# A nanobody along a target strand

Our starting design is a 121-residue nanobody that lays its third binding loop, CDR3, along a strand of its target, a DUF6894 domain-containing protein from Methylobacterium. Every structure here, like every gain, loss or tie, is computed rather than measured.

Target: MPTRLYRFHCTDGHDLVVDLRGRRVPTLALVRLHAERVALELMLHGTRLDWSAWHVEVYDADGWSVMTKAFTDVRYDRRVAHDGGDAPWR

Starting nanobody: EVQLLESGGGLVQPGGSLRLSCAASGFTFSSYDMSWVRQAPGKGPEWVSGISKDGSNTYYADSVKGRFTISRDNSKNTLYLQMNSLRAEDTAVYYCARTARLGDGLVLVYRGQGTLVTVSS

Structure prediction before any mutation:
């Protein structure tokens, strides 16, 4: 399948984490999956305690918005995860 | 608190030139890499250019390489962007940003209102 270039920026409206390289992805389903992974990676490596205003904004190669994914909508439910981070073997 | 004030934008004809300035305060300017980011109406942000904290390394997006020159004067806490050979596609609000690396990406802190550059015949 042909791939297309997408950029996965993260922002709270004031700070911006810019995806300089982008990622070539063949389907919107995989774009959605990668947006979730980008949000999780930032939350795991960031020092911020409150991510409620943050979202991933995905843009195509021409700069048009493709999708937005709020960090609060990322499915790893921290409320039910035990202290090891992962839910019991999914 | 980080303060950034962009200036120098305006209306210019294609092929023209503008020089943008960014006055920085509220942080030790010489300790940080800096960038210019632009945002055209209805589109997402686009990183334009970056410069290392001592000015020794400069970086450009392919779309502006050879036409734009980034510079800084650490004694004046000021970042500059010289824009030559302007095109309609350069029309955007331009922001300066304090920059840090995060993996393969950049973390940009921008606080100014930006300065509008309009390139129109």
């Amino acid at each position: 399948m042909p791939t297309r270039l997408y950029r996965f920026h993260c922002t709270d409206g004031h700070d911006l984490v810019v995806d300089l390289r982008g990622r070539r992805v063949p389907t919107l389903a995989l774009v959605r999956l990668h947006a979730e992974r980008v949000a999780l990676e930032l939350m795991l490596h960031g020092t911020r305690l409150d991510w409620s205003a943050w979202h991933v904004e995905v843009y195509d190669a021409d700069g048009w918005s493709v999708m937005t994914k709020a960090f609060t909508d990322v499915r790893y439910d921290r409320r039910v995860a035990h202290d090891g981070g992962d839910a019991p073997w999914r | 608190e980080v303060q950034l004030l962009e200036s120098g934008g305006g209306l210019v004809q294609p092929g023209g030139s503008l020089r943008l300035s960014c006055a920085a305060s509220g942080f030790t300017f010489s300790s940080y890499d800096m960038s210019w980011v632009r945002q055209a109406p209805g589109k997402g942000p686009e990183w334009v250019s970056g410069i290392s904290k001592d000015g020794s390394n400069t970086y450009y997006a392919d779309s502006v390489k050879g036409r734009f020159t980034i510079s800084r004067d650490n004694s004046k806490n000021t970042l500059y962007l010289q824009m030559n050979s302007l095109r309609a596609e350069d029309t955007a609000v331009y922001y300066c940003a304090r920059t840090a690396r995060l993996g393969d990406g950049l973390v940009l802190v921008y606080r100014g209102q930006g300065t509008l550059v309009t390139v129109s015949s």

Numbering is sequential along each chain, with no antibody scheme. The binder's Leu106 and Leu108 make backbone hydrogen bonds with target Val18 and Leu16, while their side chains cover a nonpolar patch of target Leu16, Val18 and Leu20. Salt bridges flank this stretch, from binder Asp104 to target Arg21 and from binder Arg111 to target Asp15. The nanobody's framework adds contacts through Lys43, Gly44, Pro45 and Trp47. This is our first running best.

## Round 1: alanine 100 to isoleucine, leucine 106 to glycine

This variant is predicted to keep the affinity of the running best. Position 100 makes no lasting target contact either way. Gly106 gives up the backbone bond to target Val18 and the packing on Leu20, but binder Val107 takes over both, which may compensate. A tie leaves the running best unchanged.

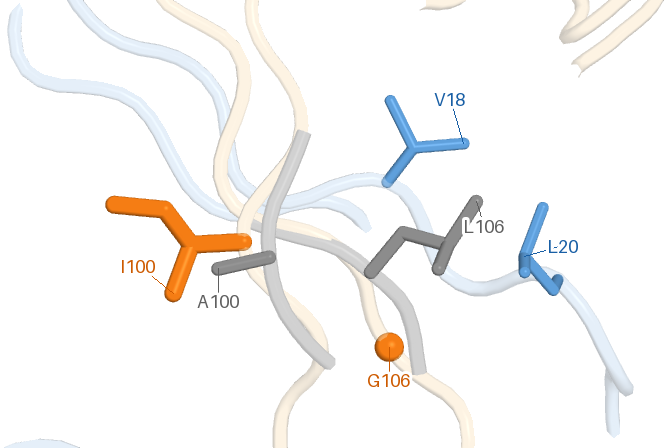
Alanine 100 to isoleucine and leucine 106 to glycine, with old side chains gray, new ones orange, and target Val18 and Leu20 blue. These views use one predicted model apiece and draw its polar contacts as dashes; the discussion ignores those that don't recur across predictions.

## Round 2: aspartate 104 to tryptophan

With tryptophan at 104, predicted binding is preserved. The salt bridge to target Arg21 goes, and the new ring only grazes Glu41. Binder Leu102 now rests on target Leu42, perhaps offsetting the loss.

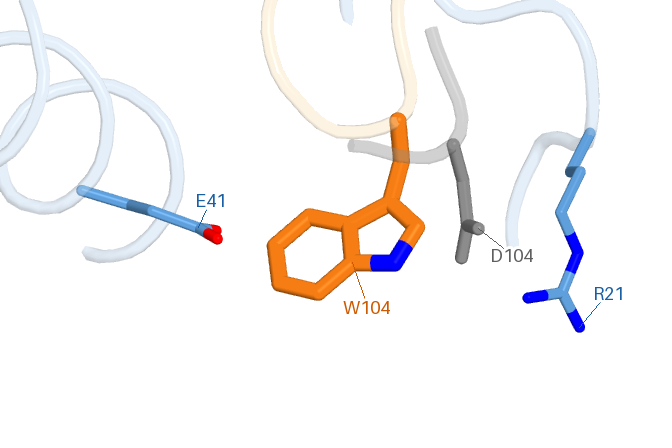
Aspartate 104 to tryptophan, with target Arg21 and Glu41.

## Round 3: glycine 105 to isoleucine, tyrosine 110 to phenylalanine

These substitutions give parity in predicted affinity. Ile105 adds packing against target Val17, without a net benefit for the pair. Phe110 sits on target Leu16 as the tyrosine does, so that contact seems not to need the hydroxyl.

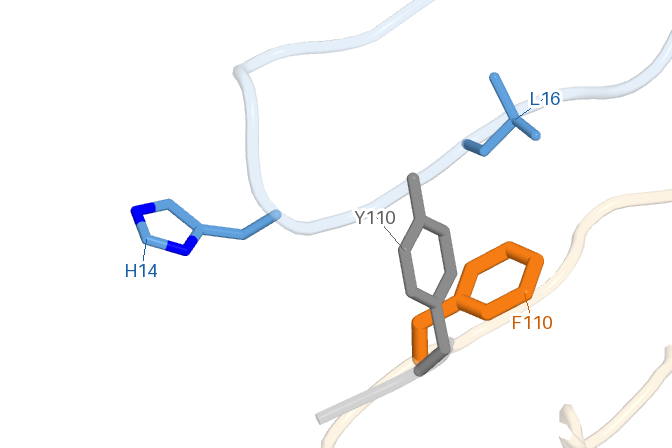
Tyrosine 110 to phenylalanine, with target His14 and Leu16.

## Round 4: leucine 102 to tyrosine, leucine 108 to valine

Relative to the running best, this pair is expected to make an equivalent binder. Where Leu102 only brushes the target, Tyr102 hydrogen-bonds to the backbone of Glu41 and leans on His45. The shorter Val108 keeps target Val18 but lets go of Leu16, so gains and losses may cancel.

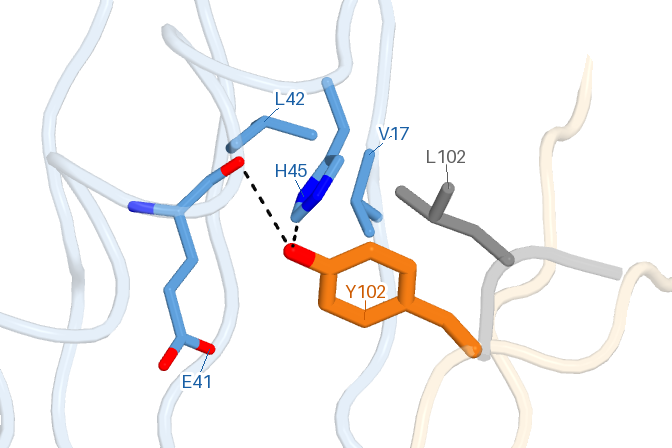
Leucine 102 to tyrosine, with target Val17, Glu41, Leu42 and His45.

## Round 5: leucine 106 to aspartate

Following this substitution, the target is predicted to be bound as well as by the running best. The charged aspartate leaves nonpolar target Val18 and Leu20, and both backbone bonds, from binder positions 106 and 108, disappear. The contacts do not explain the tie.

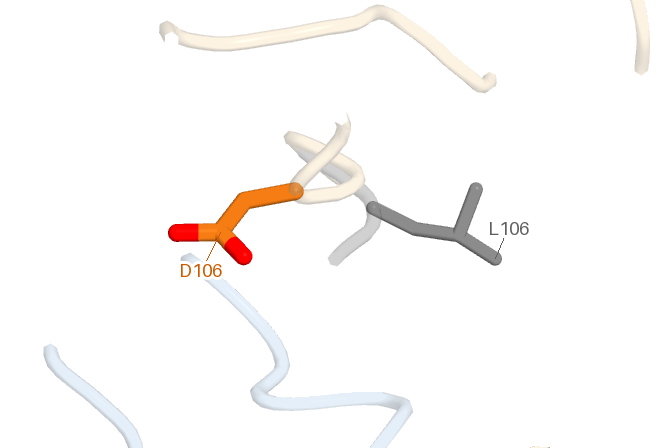
Leucine 106 to aspartate, with no target residue near enough to draw.

## Round 6: leucine 102 to serine, tyrosine 110 to alanine

This variant is expected to match the running best in affinity. Neither smaller side chain holds onto the target. The pose shifts, shedding packing on target Leu16, Val17 and Val18 and the salt bridge to Asp15. Apparently these particular contacts are dispensable here.

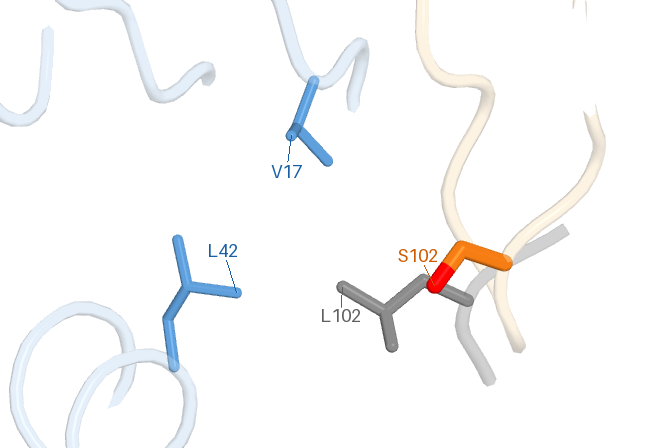
Leucine 102 to serine, with target Val17 and Leu42.

## Round 7: aspartate 104 to serine, leucine 106 to glycine

In this double mutant, computed binding is preserved. Neutral Ser104 only skims target Arg21, and in a shifted pose Gly106 bonds to the backbone of target Leu20 instead of Val18. Contacts with target Leu16 and Asp15 also go, leaving the tie hard to explain.

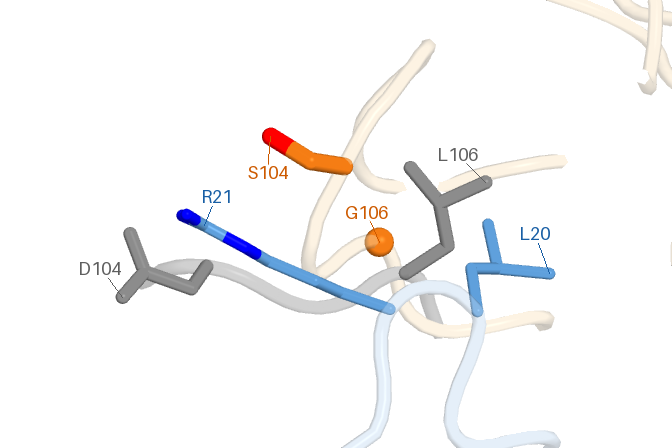
Aspartate 104 to serine and leucine 106 to glycine, with target Leu20 and Arg21.

## Round 8: leucine 106 to isoleucine, leucine 108 to isoleucine

The two isoleucines yield predicted parity. Both lose their backbone bonds and merely brush the target strand as the pose moves. Branching close to the backbone may alter the fit, but at no evident cost.

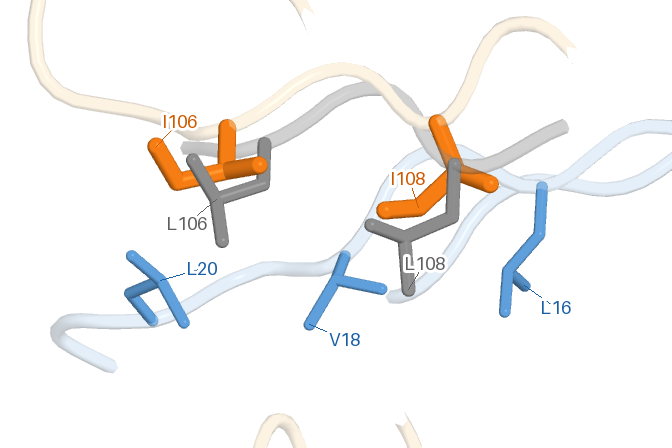
Leucines 106 and 108 to isoleucine, with target Leu16, Val18 and Leu20.

## Round 9: leucine 106 to glycine

Relative to the running best, this substitution alone makes an equivalent binder in the model. The pose shifts and, as in round 1, binder Val107 inherits the bond to target Val18 and the packing on Leu20. The loop seems able to slide along the strand. Our running best is still the starting design.

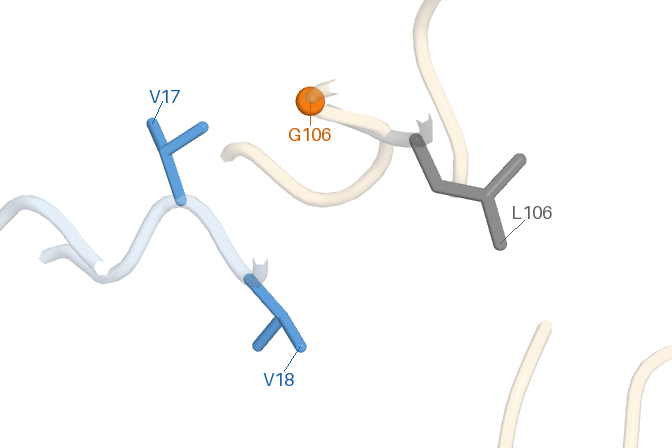
Leucine 106 to glycine, with target Val17 and Val18.

## Round 10: glycine 105 to tryptophan, leucine 108 to valine

Following these substitutions, the target is predicted to be bound better than by the running best. Where glycine hardly reaches the target, the broad ring of Trp105 covers Val17 and Asp19 on the strand and Val38 on a helix. Val108 keeps its backbone bond and packing with target Leu16, though it leaves Val18.

Nearby, binder Arg101 settles on target Leu20, and binder Asp104 adds a backbone bond to that leucine and packing on target Arg21. This appears to outweigh losses that include the salt bridge to target Asp15. We cannot separate the two substitutions here, and both carry forward.

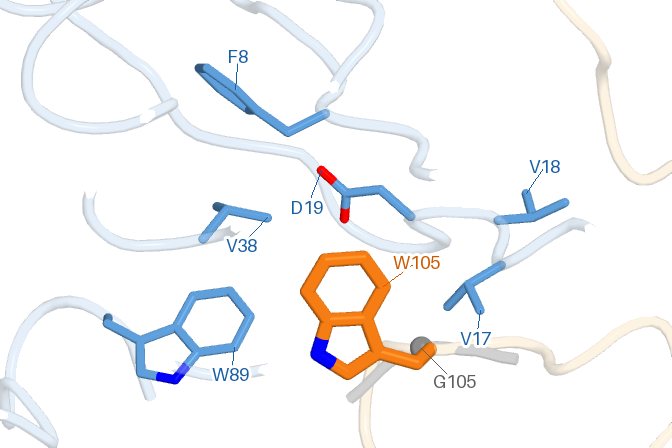
Glycine 105 to tryptophan, with target residues including Val17, Asp19 and Val38.

## Round 11: glycine 103 to methionine, aspartate 104 to alanine

This variant is predicted to lose affinity. Met103 finds a new contact on target His45, but Ala104 loses the hold on target Arg21 and Leu20, and binder Arg101 lifts away too. Asp104 may matter more now that it does more, though the methionine could share the blame. Neither substitution stays.

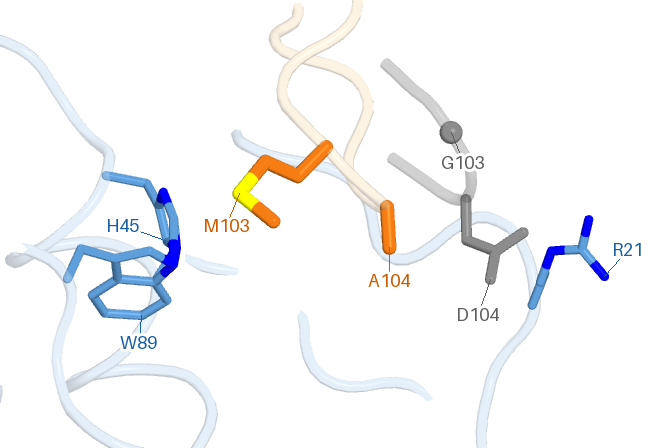
Glycine 103 to methionine and aspartate 104 to alanine, with target Arg21, His45 and Trp89.

## Round 12: tryptophan 105 to aspartate

With aspartate at 105, modelled binding is diminished. It still touches target Val17, but loses Val38 and puts a negative charge beside target Asp19. Lost packing and repulsion probably both count, and the tryptophan stays.

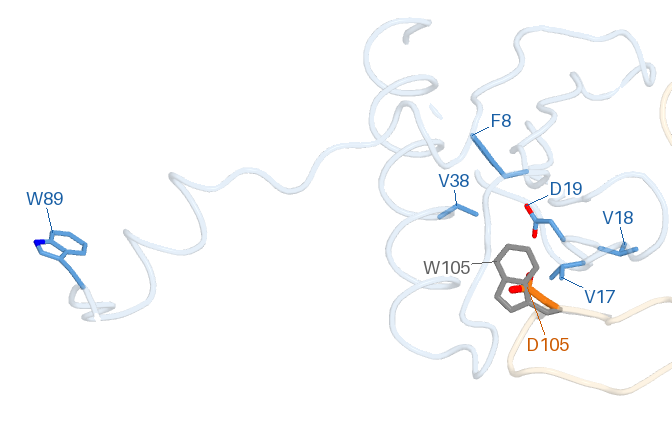
Tryptophan 105 to aspartate, with target residues including Val17, Asp19 and Val38.

## Round 13: valine 109 to serine

This substitution brings a predicted affinity gain. The valine has no stable target contact, and the serine only grazes target Asp15. A small polar group may suit that acidic neighbour, but the contacts give no firm explanation. Ser109 joins the running best.

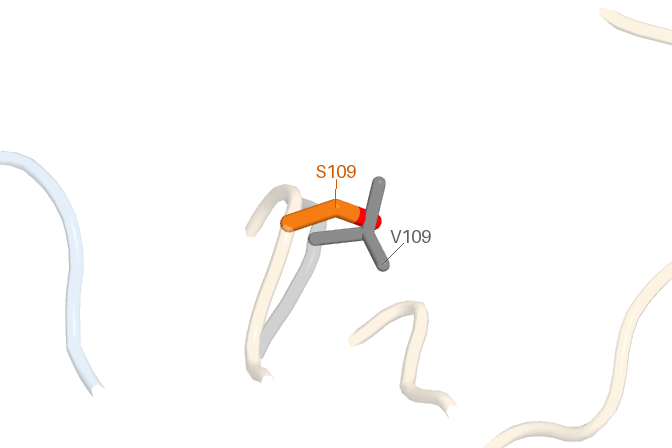
Valine 109 to serine, with no target residue near enough to draw.

## Round 14: arginine 101 to proline, valine 108 to isoleucine

Relative to the running best, this pair is predicted to make a far poorer binder. Ile108 keeps the backbone bond to target Leu16 and moves its packing to Val18. Pro101 loses target Leu20, and binder Asp104 loses its backbone bond, packing and salt bridge. New bonds to target Asp15 do not make up for it. Proline's rigid backbone may distort the loop, though it is not tested alone. We keep neither.

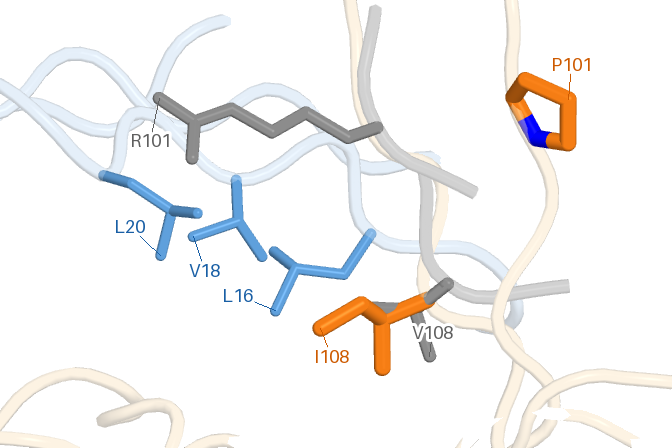
Arginine 101 to proline and valine 108 to isoleucine, with target Leu16, Val18 and Leu20.

## Round 15: aspartate 104 to tyrosine, leucine 106 to tryptophan

Following these substitutions, the target is expected to be bound far worse than by the running best. Trp106 keeps the leucine's contacts with target Val18 and Leu20, but uncharged Tyr104 forfeits the salt bridge to target Arg21 and the backbone bond to Leu20. Binder Arg101 and Trp105 also lose some packing. Two bulky rings may unsettle this end of the loop, and neither carries forward.

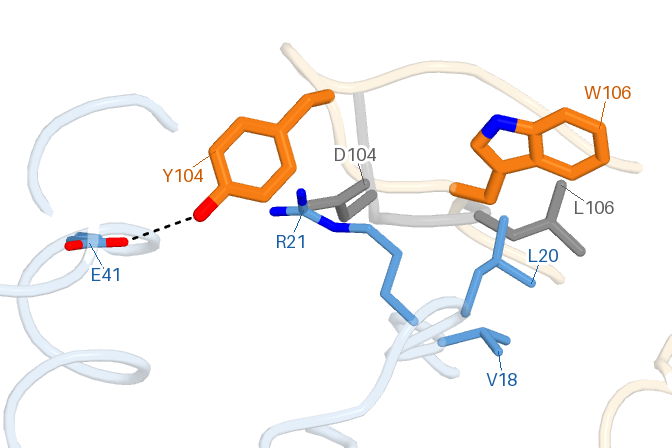
Aspartate 104 to tyrosine and leucine 106 to tryptophan, with target Val18, Leu20, Arg21 and Glu41.

## Round 16: alanine 100 to arginine, valine 108 to threonine

This variant is predicted to lose a great deal of affinity. Arg100, like the alanine, finds no lasting partner on the target. Thr108 keeps its hold on target Leu16 and even adds a hydrogen bond, while framework Pro45 loses target His9. A polar group may sit poorly on the nonpolar patch, or arginine may crowd the loop, but the contacts hardly explain so large a drop. The running best stands.

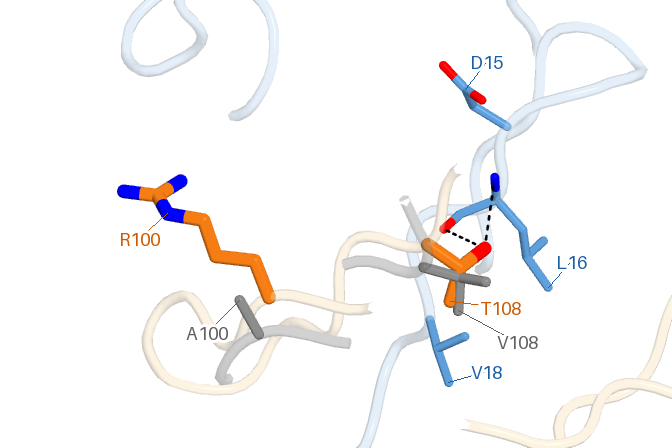
Alanine 100 to arginine and valine 108 to threonine, with target Asp15, Leu16 and Val18.

## Round 17: threonine 99 to alanine, valine 107 to isoleucine

In this double mutant, predicted binding is enhanced. Where Val107 only brushes target Leu16, the longer Ile107 rests against nonpolar target Val17. Position 99 has no steady contact before or after, but could influence the loop's shape. The pose shifts: framework Val37, Pro45 and Glu46 gain target Leu16, Gly13 and Tyr59 respectively, while framework Lys43 lets go. Either substitution could be responsible, and both are kept.

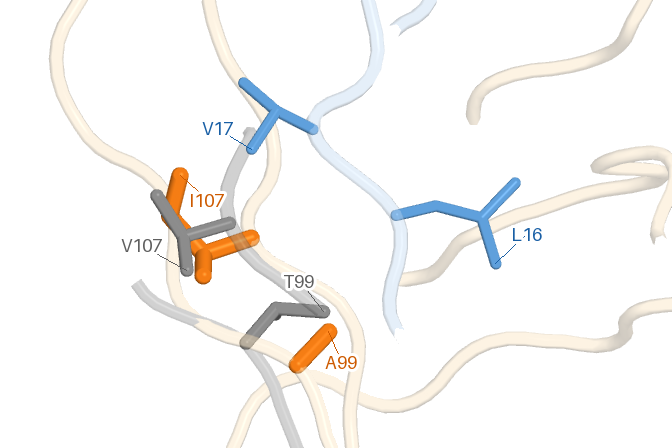
Threonine 99 to alanine and valine 107 to isoleucine, with target Leu16 and Val17.

## The substitutions together

The overall best carries Ala99, Trp105, Ile107, Val108 and Ser109. It is predicted to bind far better than the start, with a confidently modelled interface.

Final nanobody: EVQLLESGGGLVQPGGSLRLSCAASGFTFSSYDMSWVRQAPGKGPEWVSGISKDGSNTYYADSVKGRFTISRDNSKNTLYLQMNSLRAEDTAVYYCARAARLGDWLIVSYRGQGTLVTVSS

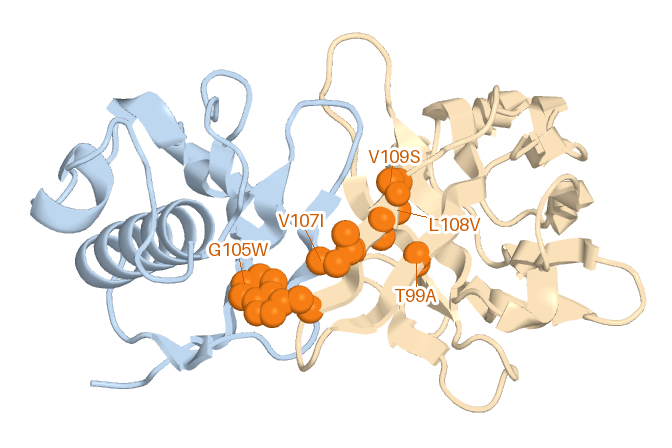
The final complex, with the target pale blue, the binder pale orange and the substituted side chains as orange spheres.

So what does this target want? The predictions favor a CDR3 whose backbone pairs with target Leu20, Val18 and Leu16 through binder positions 104, 106 and 108. They favor aspartate at 104, facing target Arg21, and a large aromatic at 105, reaching target Val38. Nonpolar leucine, isoleucine and valine follow at 106 to 108, then a small polar serine at 109. Around them, the binder's Arg101, Trp47 and CDR2 Tyr59 cover target Leu20, and its Asp62 pairs with target Arg7.

The predictions disfavor a negative charge at binder position 105, beside target Asp19. Replacing Asp104 once Trp105 is present also looks risky, as do proline at 101, arginine at 100, tryptophan at 106 and threonine at 108, though each is seen only alongside another substitution. And context matters: a position that tolerates change in the starting loop may no longer do so once its neighbours engage the target.